# Shaping a minibinder against a DUF4145 protein

The target is a DUF4145 domain-containing protein from Acetobacter: MSSGTIFPCIWPEYPQPKRFDYLPPEVSIAMNDAEEARCGRTPNRLVRGAYRTVIDVATQHVFAENLDAFKQGTNPTQSLNNRIDLLAAQRFLTPSLRDWAHGIRFITNEDVHTSNDVSAEEVTEIAEFTDMLLQYLFELPGRVKQAKETAEQKRKPLKII

The starting design is a 63-residue minibinder: MEELKKELKKYFVEYVKENIDDDEDKELFLQRLKEQGITSFSAFIDFLFEFLKEYFEKLLEEN

The target site is mostly helical. At one end, Leu97, Trp100, Phe129 and Met132 form a hydrophobic patch bordered by Thr94 and Ser96. The surface continues through Gln135, Tyr136 and Leu140 toward Lys154 and Arg155. The binder covers it mainly with helices 1 and 3.

All structures and outcomes here come from computation, and none from experiment. Each variant is made from the running best, initially the starting design, and compared with it.

## The ends and middle of the interface

Problem: Binder Met1, in the N-terminal loop, rests on target Trp100, Glu125, Glu128, Phe129 and Met132. Binder Leu52, in helix 3, touches target Val144. What does M1A+L52G do?

Solution: Predicted binding is greatly reduced, and the binder cannot be placed reliably. Both mutations remove hydrophobic surface, and glycine may also loosen helix 3, so either could be responsible.

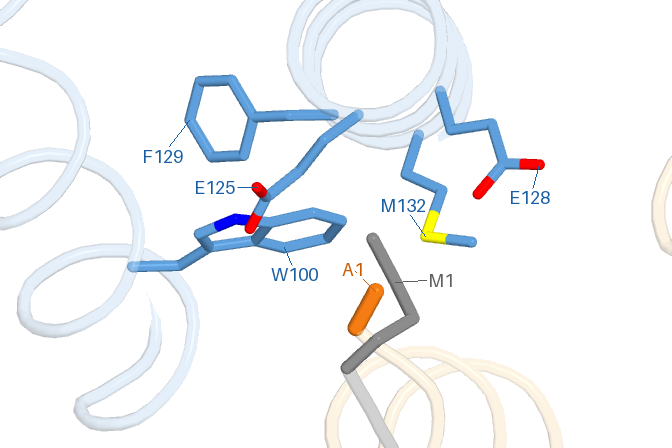
M1A near target Trp100, Phe129 and Met132, with the old side chain gray, the new one orange and target residues blue. Only one of the repeated predictions is pictured each time, with dashes for its possible hydrogen bonds; the text counts only contacts that most of the models share.

Problem: In binder helix 1, Lys5 forms a salt bridge with target Glu128 and touches Met132, while binder Tyr11 lies against target Tyr136. How does K5L+Y11A fare?

Solution: It is expected to hurt. Leu5 loses the salt bridge and only grazes target Met132, and Ala11 scarcely reaches target Thr94 and Tyr136. Lost charge pairing and thinner packing may both contribute.

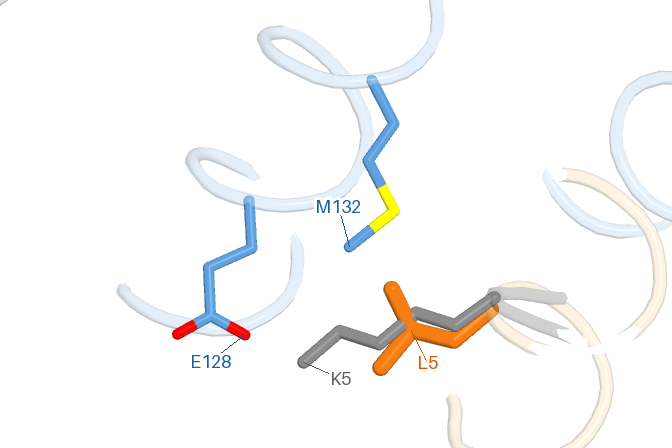
K5L beside target Glu128 and Met132.

Problem: In binder helix 3, Phe49 touches target Leu140 and Arg143, and Glu57 forms a salt bridge with target Lys154. What follows from F49Y+E57I?

Solution: Predicted binding is improved, and this variant becomes the running best. Tyr49 keeps the old packing, adds target Gln135 and Glu139, and hydrogen bonds to Gln135 and the Leu140 backbone. Binder Ile57 makes no lasting contact. The added hydroxyl plausibly suits this partly polar surface, although neither mutation is tested alone.

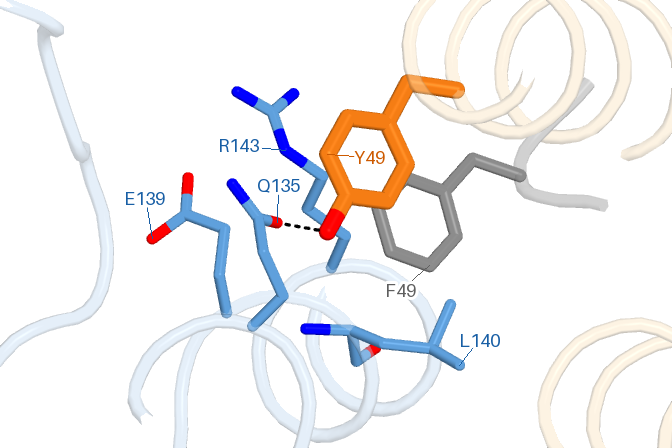
F49Y among target Gln135, Glu139, Leu140 and Arg143.

## The hydrophobic patch and its rim

Problem: Binder Glu7, in helix 1, hydrogen bonds to target Thr94 and Ser96. Binder Phe41, in helix 3, leans on target Met132. What is the effect of E7K+F41V?

Solution: The pair is expected to hurt badly, and no dependable arrangement of the complex emerges. Lysine cannot accept hydrogen bonds as a carboxylate does, and valine may be too short to reach Met132.

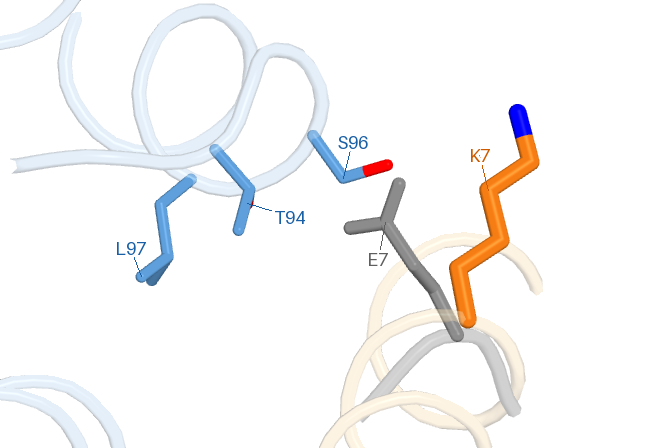
E7K near target Thr94, Ser96 and Leu97.

Problem: Binder Glu7 bonds to the target's Thr94 and Ser96 rim, and its neighbor Leu8 touches target Leu97 and Met132. How does E7Y+L8M compare?

Solution: Predicted binding is sharply reduced. Tyr7 lies against the rim without hydrogen bonding, while Met8 keeps leucine's partners and adds target Tyr136. The extra packing apparently cannot replace the polar bonds.

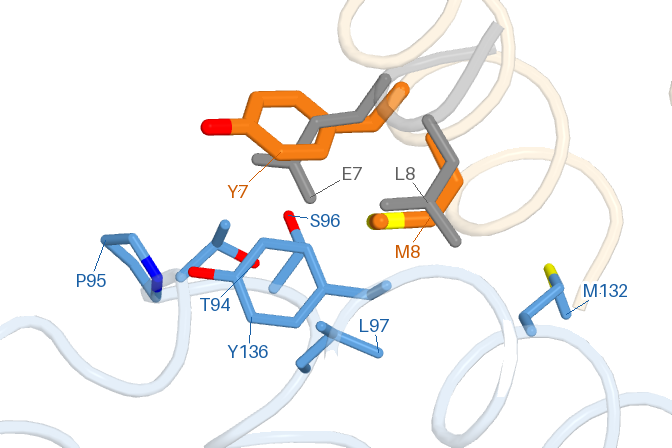
E7Y+L8M with target Thr94, Ser96, Leu97, Met132 and Tyr136.

Problem: In binder helix 1, Leu4 touches target Ser96 and the whole hydrophobic patch, and Phe12 meets target Gln135, Tyr136 and Leu140. What happens with L4F+F12M?

Solution: Predicted binding is essentially unchanged, so the running best stays. Each new side chain keeps its predecessor's partners, suggesting that both positions accept some variation in hydrophobic shape.

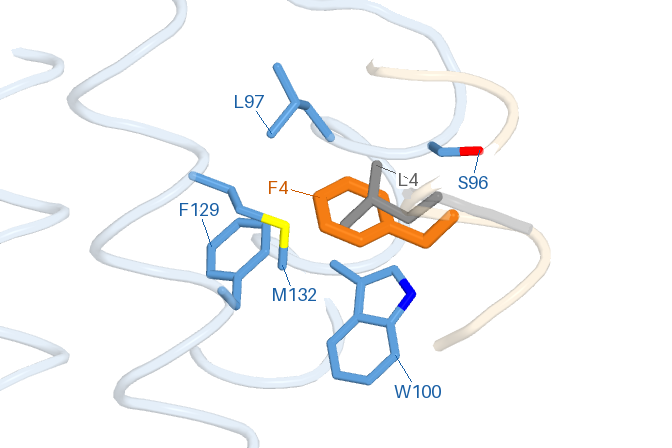
L4F against target Leu97, Trp100, Phe129 and Met132.

Problem: Binder Leu4 sits on the patch, and Tyr15, farther along helix 1, covers target Leu140, Pro141 and Val144. What does L4F+Y15V do?

Solution: Here predicted binding is greatly reduced. Val15 reaches only target Leu140, and Phe4 now touches only target Asp99 and Trp100. Since L4F is tolerated alongside F12M, suspicion falls on the shortened residue 15 or on the combination.

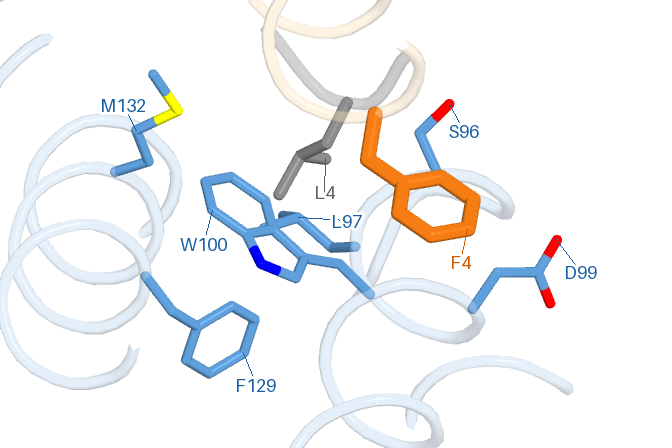
L4F with target Leu97, Asp99, Trp100, Phe129 and Met132.

Problem: Binder Leu4 and Leu8 share target Leu97 and Met132 within the patch. How does L4I+L8F turn out?

Solution: It is expected to hurt severely. Ile4 retains only target Trp100, although Phe8 keeps leucine's partners. Binder Met1 leaves target Phe129 and Met132, and binder Glu7 loses its bond to target Thr94. A beta-branched residue beside a bulky ring may keep the helix from seating properly.

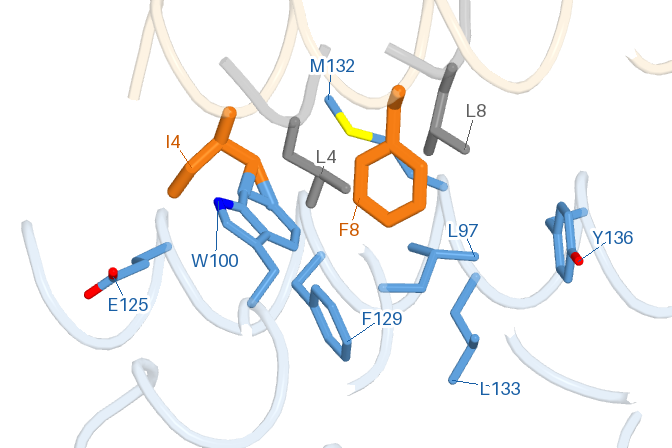
L4I+L8F facing target Leu97, Trp100, Phe129 and Met132.

Problem: Binder Glu7 bonds to target Thr94 and Ser96, and binder Phe12 contacts target Gln135, Tyr136 and Leu140. What comes of E7Q+F12Q?

Solution: Predicted binding is strongly reduced, leaving the binder's placement uncertain. Glutamine removes the charge at position 7 and makes the packing position 12 polar; either might explain the loss.

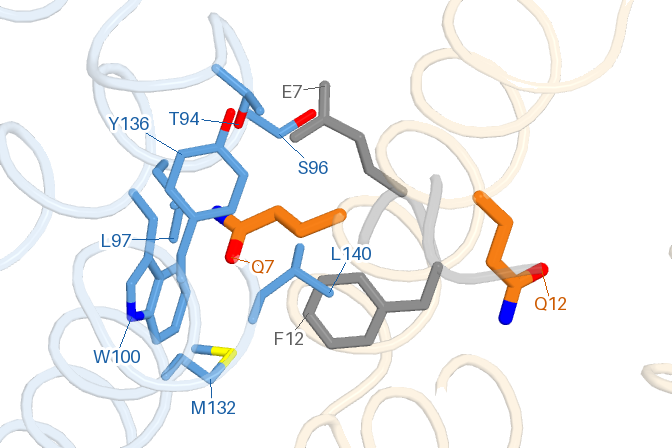
E7Q+F12Q near target Thr94, Ser96, Tyr136 and Leu140.

## From the patch to target Leu140

Problem: Binder Leu8 touches target Leu97 and Met132. Binder Tyr49 bonds to target Gln135 and the Leu140 backbone while contacting Glu139 and Arg143. What about L8F+Y49W?

Solution: These mutations are expected to hurt considerably. Phe8 adds target Tyr136, but Trp49 loses the hydrogen bonds and keeps only target Arg143. The indole may fit poorly, though Phe8 is also suspect: binder Glu7 again loses its bond to target Thr94.

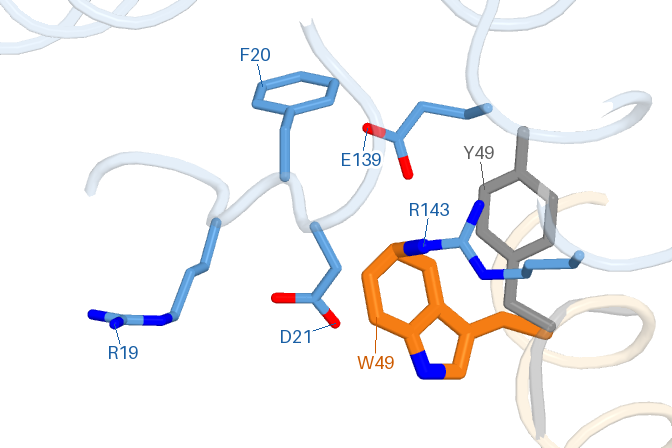
Y49W near target Arg19, Phe20, Asp21, Glu139 and Arg143, with the old binder overlaid on the new pose.

Problem: Binder Leu4 spans the patch, and Phe12 rests on target Gln135, Tyr136 and Leu140. How does L4Y+F12M fare?

Solution: Predicted binding is reduced. The binder shifts, leaving Tyr4 on target Ser96, Asp99 and Trp100, and Met12 loses target Tyr136. Only a hydroxyl separates this variant from the neutral L4F+F12M, so the patch probably resists burying that polar group.

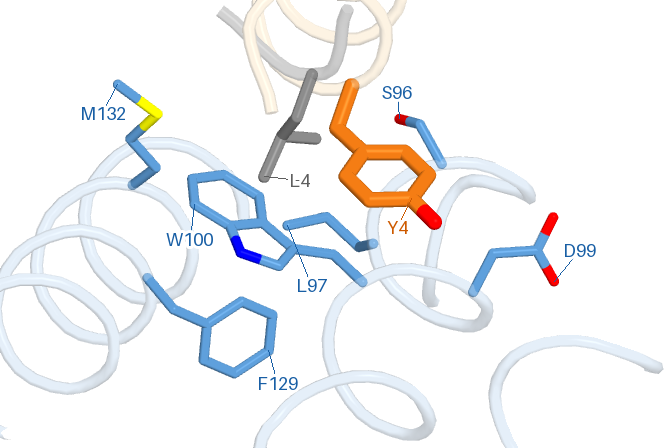
L4Y beside target Ser96, Leu97, Asp99, Trp100 and Phe129.

Problem: Binder Phe12 touches target Gln135, Tyr136 and Leu140, whereas binder Lys53, in helix 3, has no consistent target partner. What does F12M+K53L do?

Solution: The pair is expected to help, and both mutations join the running best. Met12 touches target Tyr136 and Leu140, while Leu53 still lacks a steady contact. Binder Glu7 regains a bond to the target Ser96 backbone, and binder Leu8 regains target Tyr136. Flexible methionine may let helix 1 settle, and leucine may stabilize helix 3, but their contributions cannot be separated.

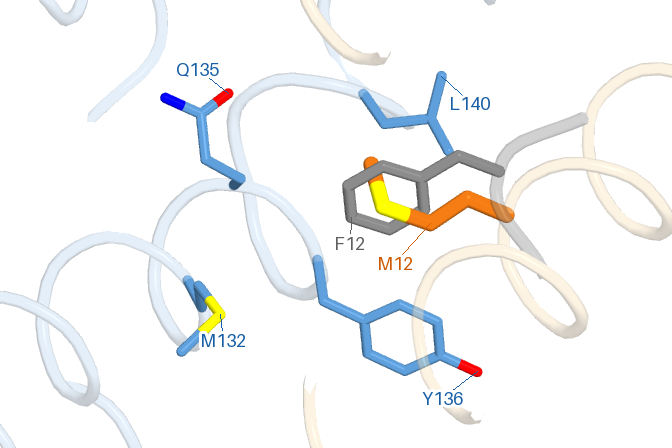
F12M among target Met132, Gln135, Tyr136 and Leu140.

## The polar edges and their neighbors

Problem: Binder Met1 covers target Trp100, Glu125, Phe129 and Met132, and binder Glu7 bonds to target Thr94 and Ser96, including the latter's backbone. What follows from M1R+E7F?

Solution: Predicted binding is greatly reduced, with no trustworthy model of the complex. Likely costs are a positive charge on the hydrophobic patch and a ring unable to hydrogen bond at the rim.

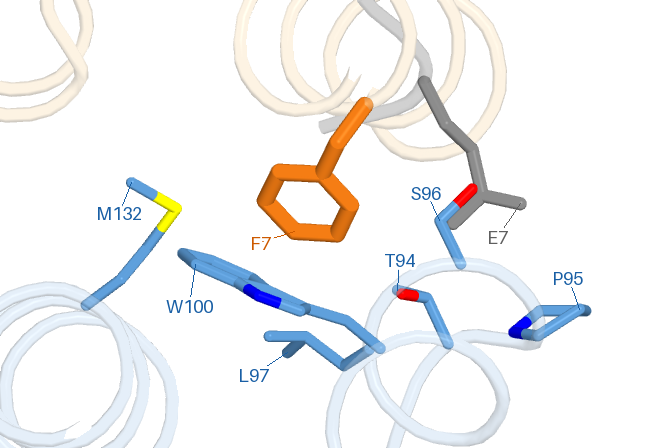
E7F near target Thr94, Pro95, Ser96 and Leu97.

Problem: With binder Glu7 bonded to the rim and binder Phe41 against target Met132, how does E7T+F41Y compare?

Solution: It is expected to hurt a great deal. Thr7 bonds only to target Ser96. Tyr41 leaves Met132 and bonds to target Gln135, which loses its bond to binder Tyr49. Threonine is probably too short to span the rim, and the tyrosines may compete for Gln135.

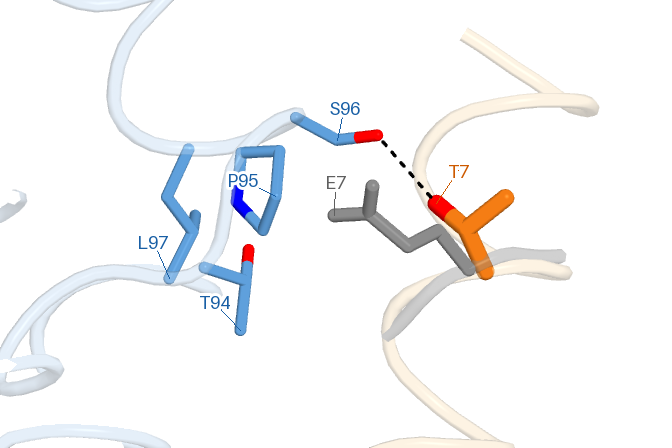
E7T beside target Thr94, Pro95, Ser96 and Leu97.

Problem: Binder Asn19, in helix 1, touches target Val144 and bonds to Lys148. Binder Tyr49 bonds to target Gln135 and the Leu140 backbone. What is the effect of N19Y+Y49Q?

Solution: Predicted binding is about unchanged, and neither mutation is kept. Tyr19 retains only target Val144. Gln49 bonds to the side chain and backbone of target Arg143, which also gains a salt bridge with binder Asp46. These new interactions may offset the lost ones.

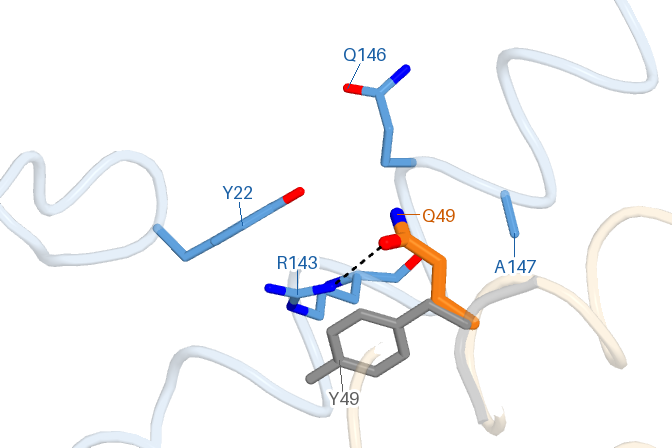
Y49Q near target Tyr22, Arg143, Gln146 and Ala147, with the old binder overlaid on the new pose.

Problem: Binder Glu7 bonds to the rim, and Tyr11, a turn away, touches target Thr94, Pro95 and Tyr136. What happens with E7L+Y11F?

Solution: Predicted binding is sharply reduced. The binder moves: Leu7 occupies the patch, Phe11 meets target Thr94, Leu97 and Tyr136, and binder Met1 loses target Trp100 and Met132. The new leucine may draw helix 1 out of register.

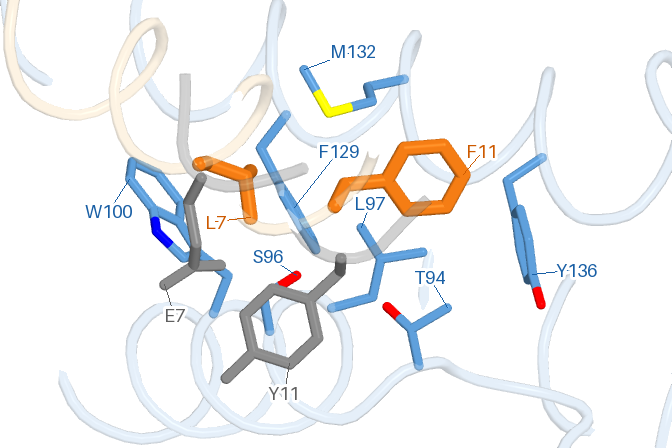
E7L+Y11F with target Thr94, Leu97, Trp100 and Tyr136, the old binder superimposed on the new pose.

Problem: Binder Glu7 links target Thr94 and Ser96, and binder Phe41 contacts target Met132. How does E7R+F41M turn out?

Solution: The pair is expected to hurt badly, and the binder finds no reliable placement. Arginine, like lysine, donates hydrogen bonds where an acceptor seems preferred, though losing the Phe41 ring may also matter.

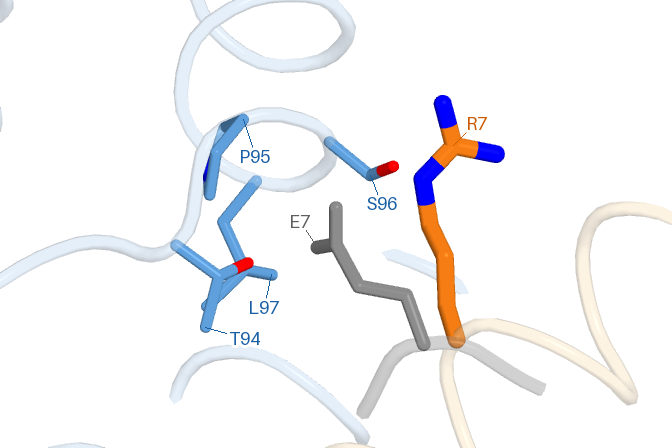
E7R near target Thr94, Pro95, Ser96 and Leu97, with the variant overlaid on the earlier design's pose.

## The whole interface

The best design overall carries F12M+F49Y+K53L+E57I, and its predicted binding is improved over the start: MEELKKELKKYMVEYVKENIDDDEDKELFLQRLKEQGITSFSAFIDFLYEFLLEYFIKLLEEN

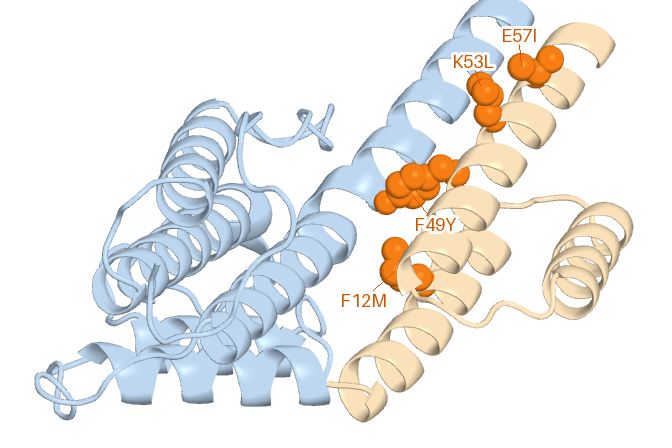
The final complex, with the target pale blue, the binder pale orange and the side chains of F12M+F49Y+K53L+E57I as orange spheres.

The predictions favor hydrophobic side chains at binder positions 1, 4 and 8, covering target Leu97, Trp100, Phe129 and Met132. Met1, Leu4 and Leu8 serve well, with Lys5 nearby pairing with target Glu128. At the rim they favor binder Glu7, bonded to target Thr94 and Ser96. Every variant replacing it has greatly reduced predicted binding, although each carries a second mutation.

Along the target surface from Met132 to Val144, the favored binder has flexible Met12, aromatic Tyr11, Tyr15 and Phe41, and aliphatic Leu52. Position 49 appears to suit a side chain that both packs and hydrogen bonds: tyrosine, or glutamine alongside N19Y. Binder Leu53 and Ile57 make no steady target contact in the final complex, so their value is uncertain.

The predictions argue against shrinking the packing residues to alanine, glycine or valine, putting polar groups on the patch, enlarging Leu8, or replacing Glu7. Extra bulk is a poor trade when it displaces the hydrogen bonds that appear to hold the binder in place.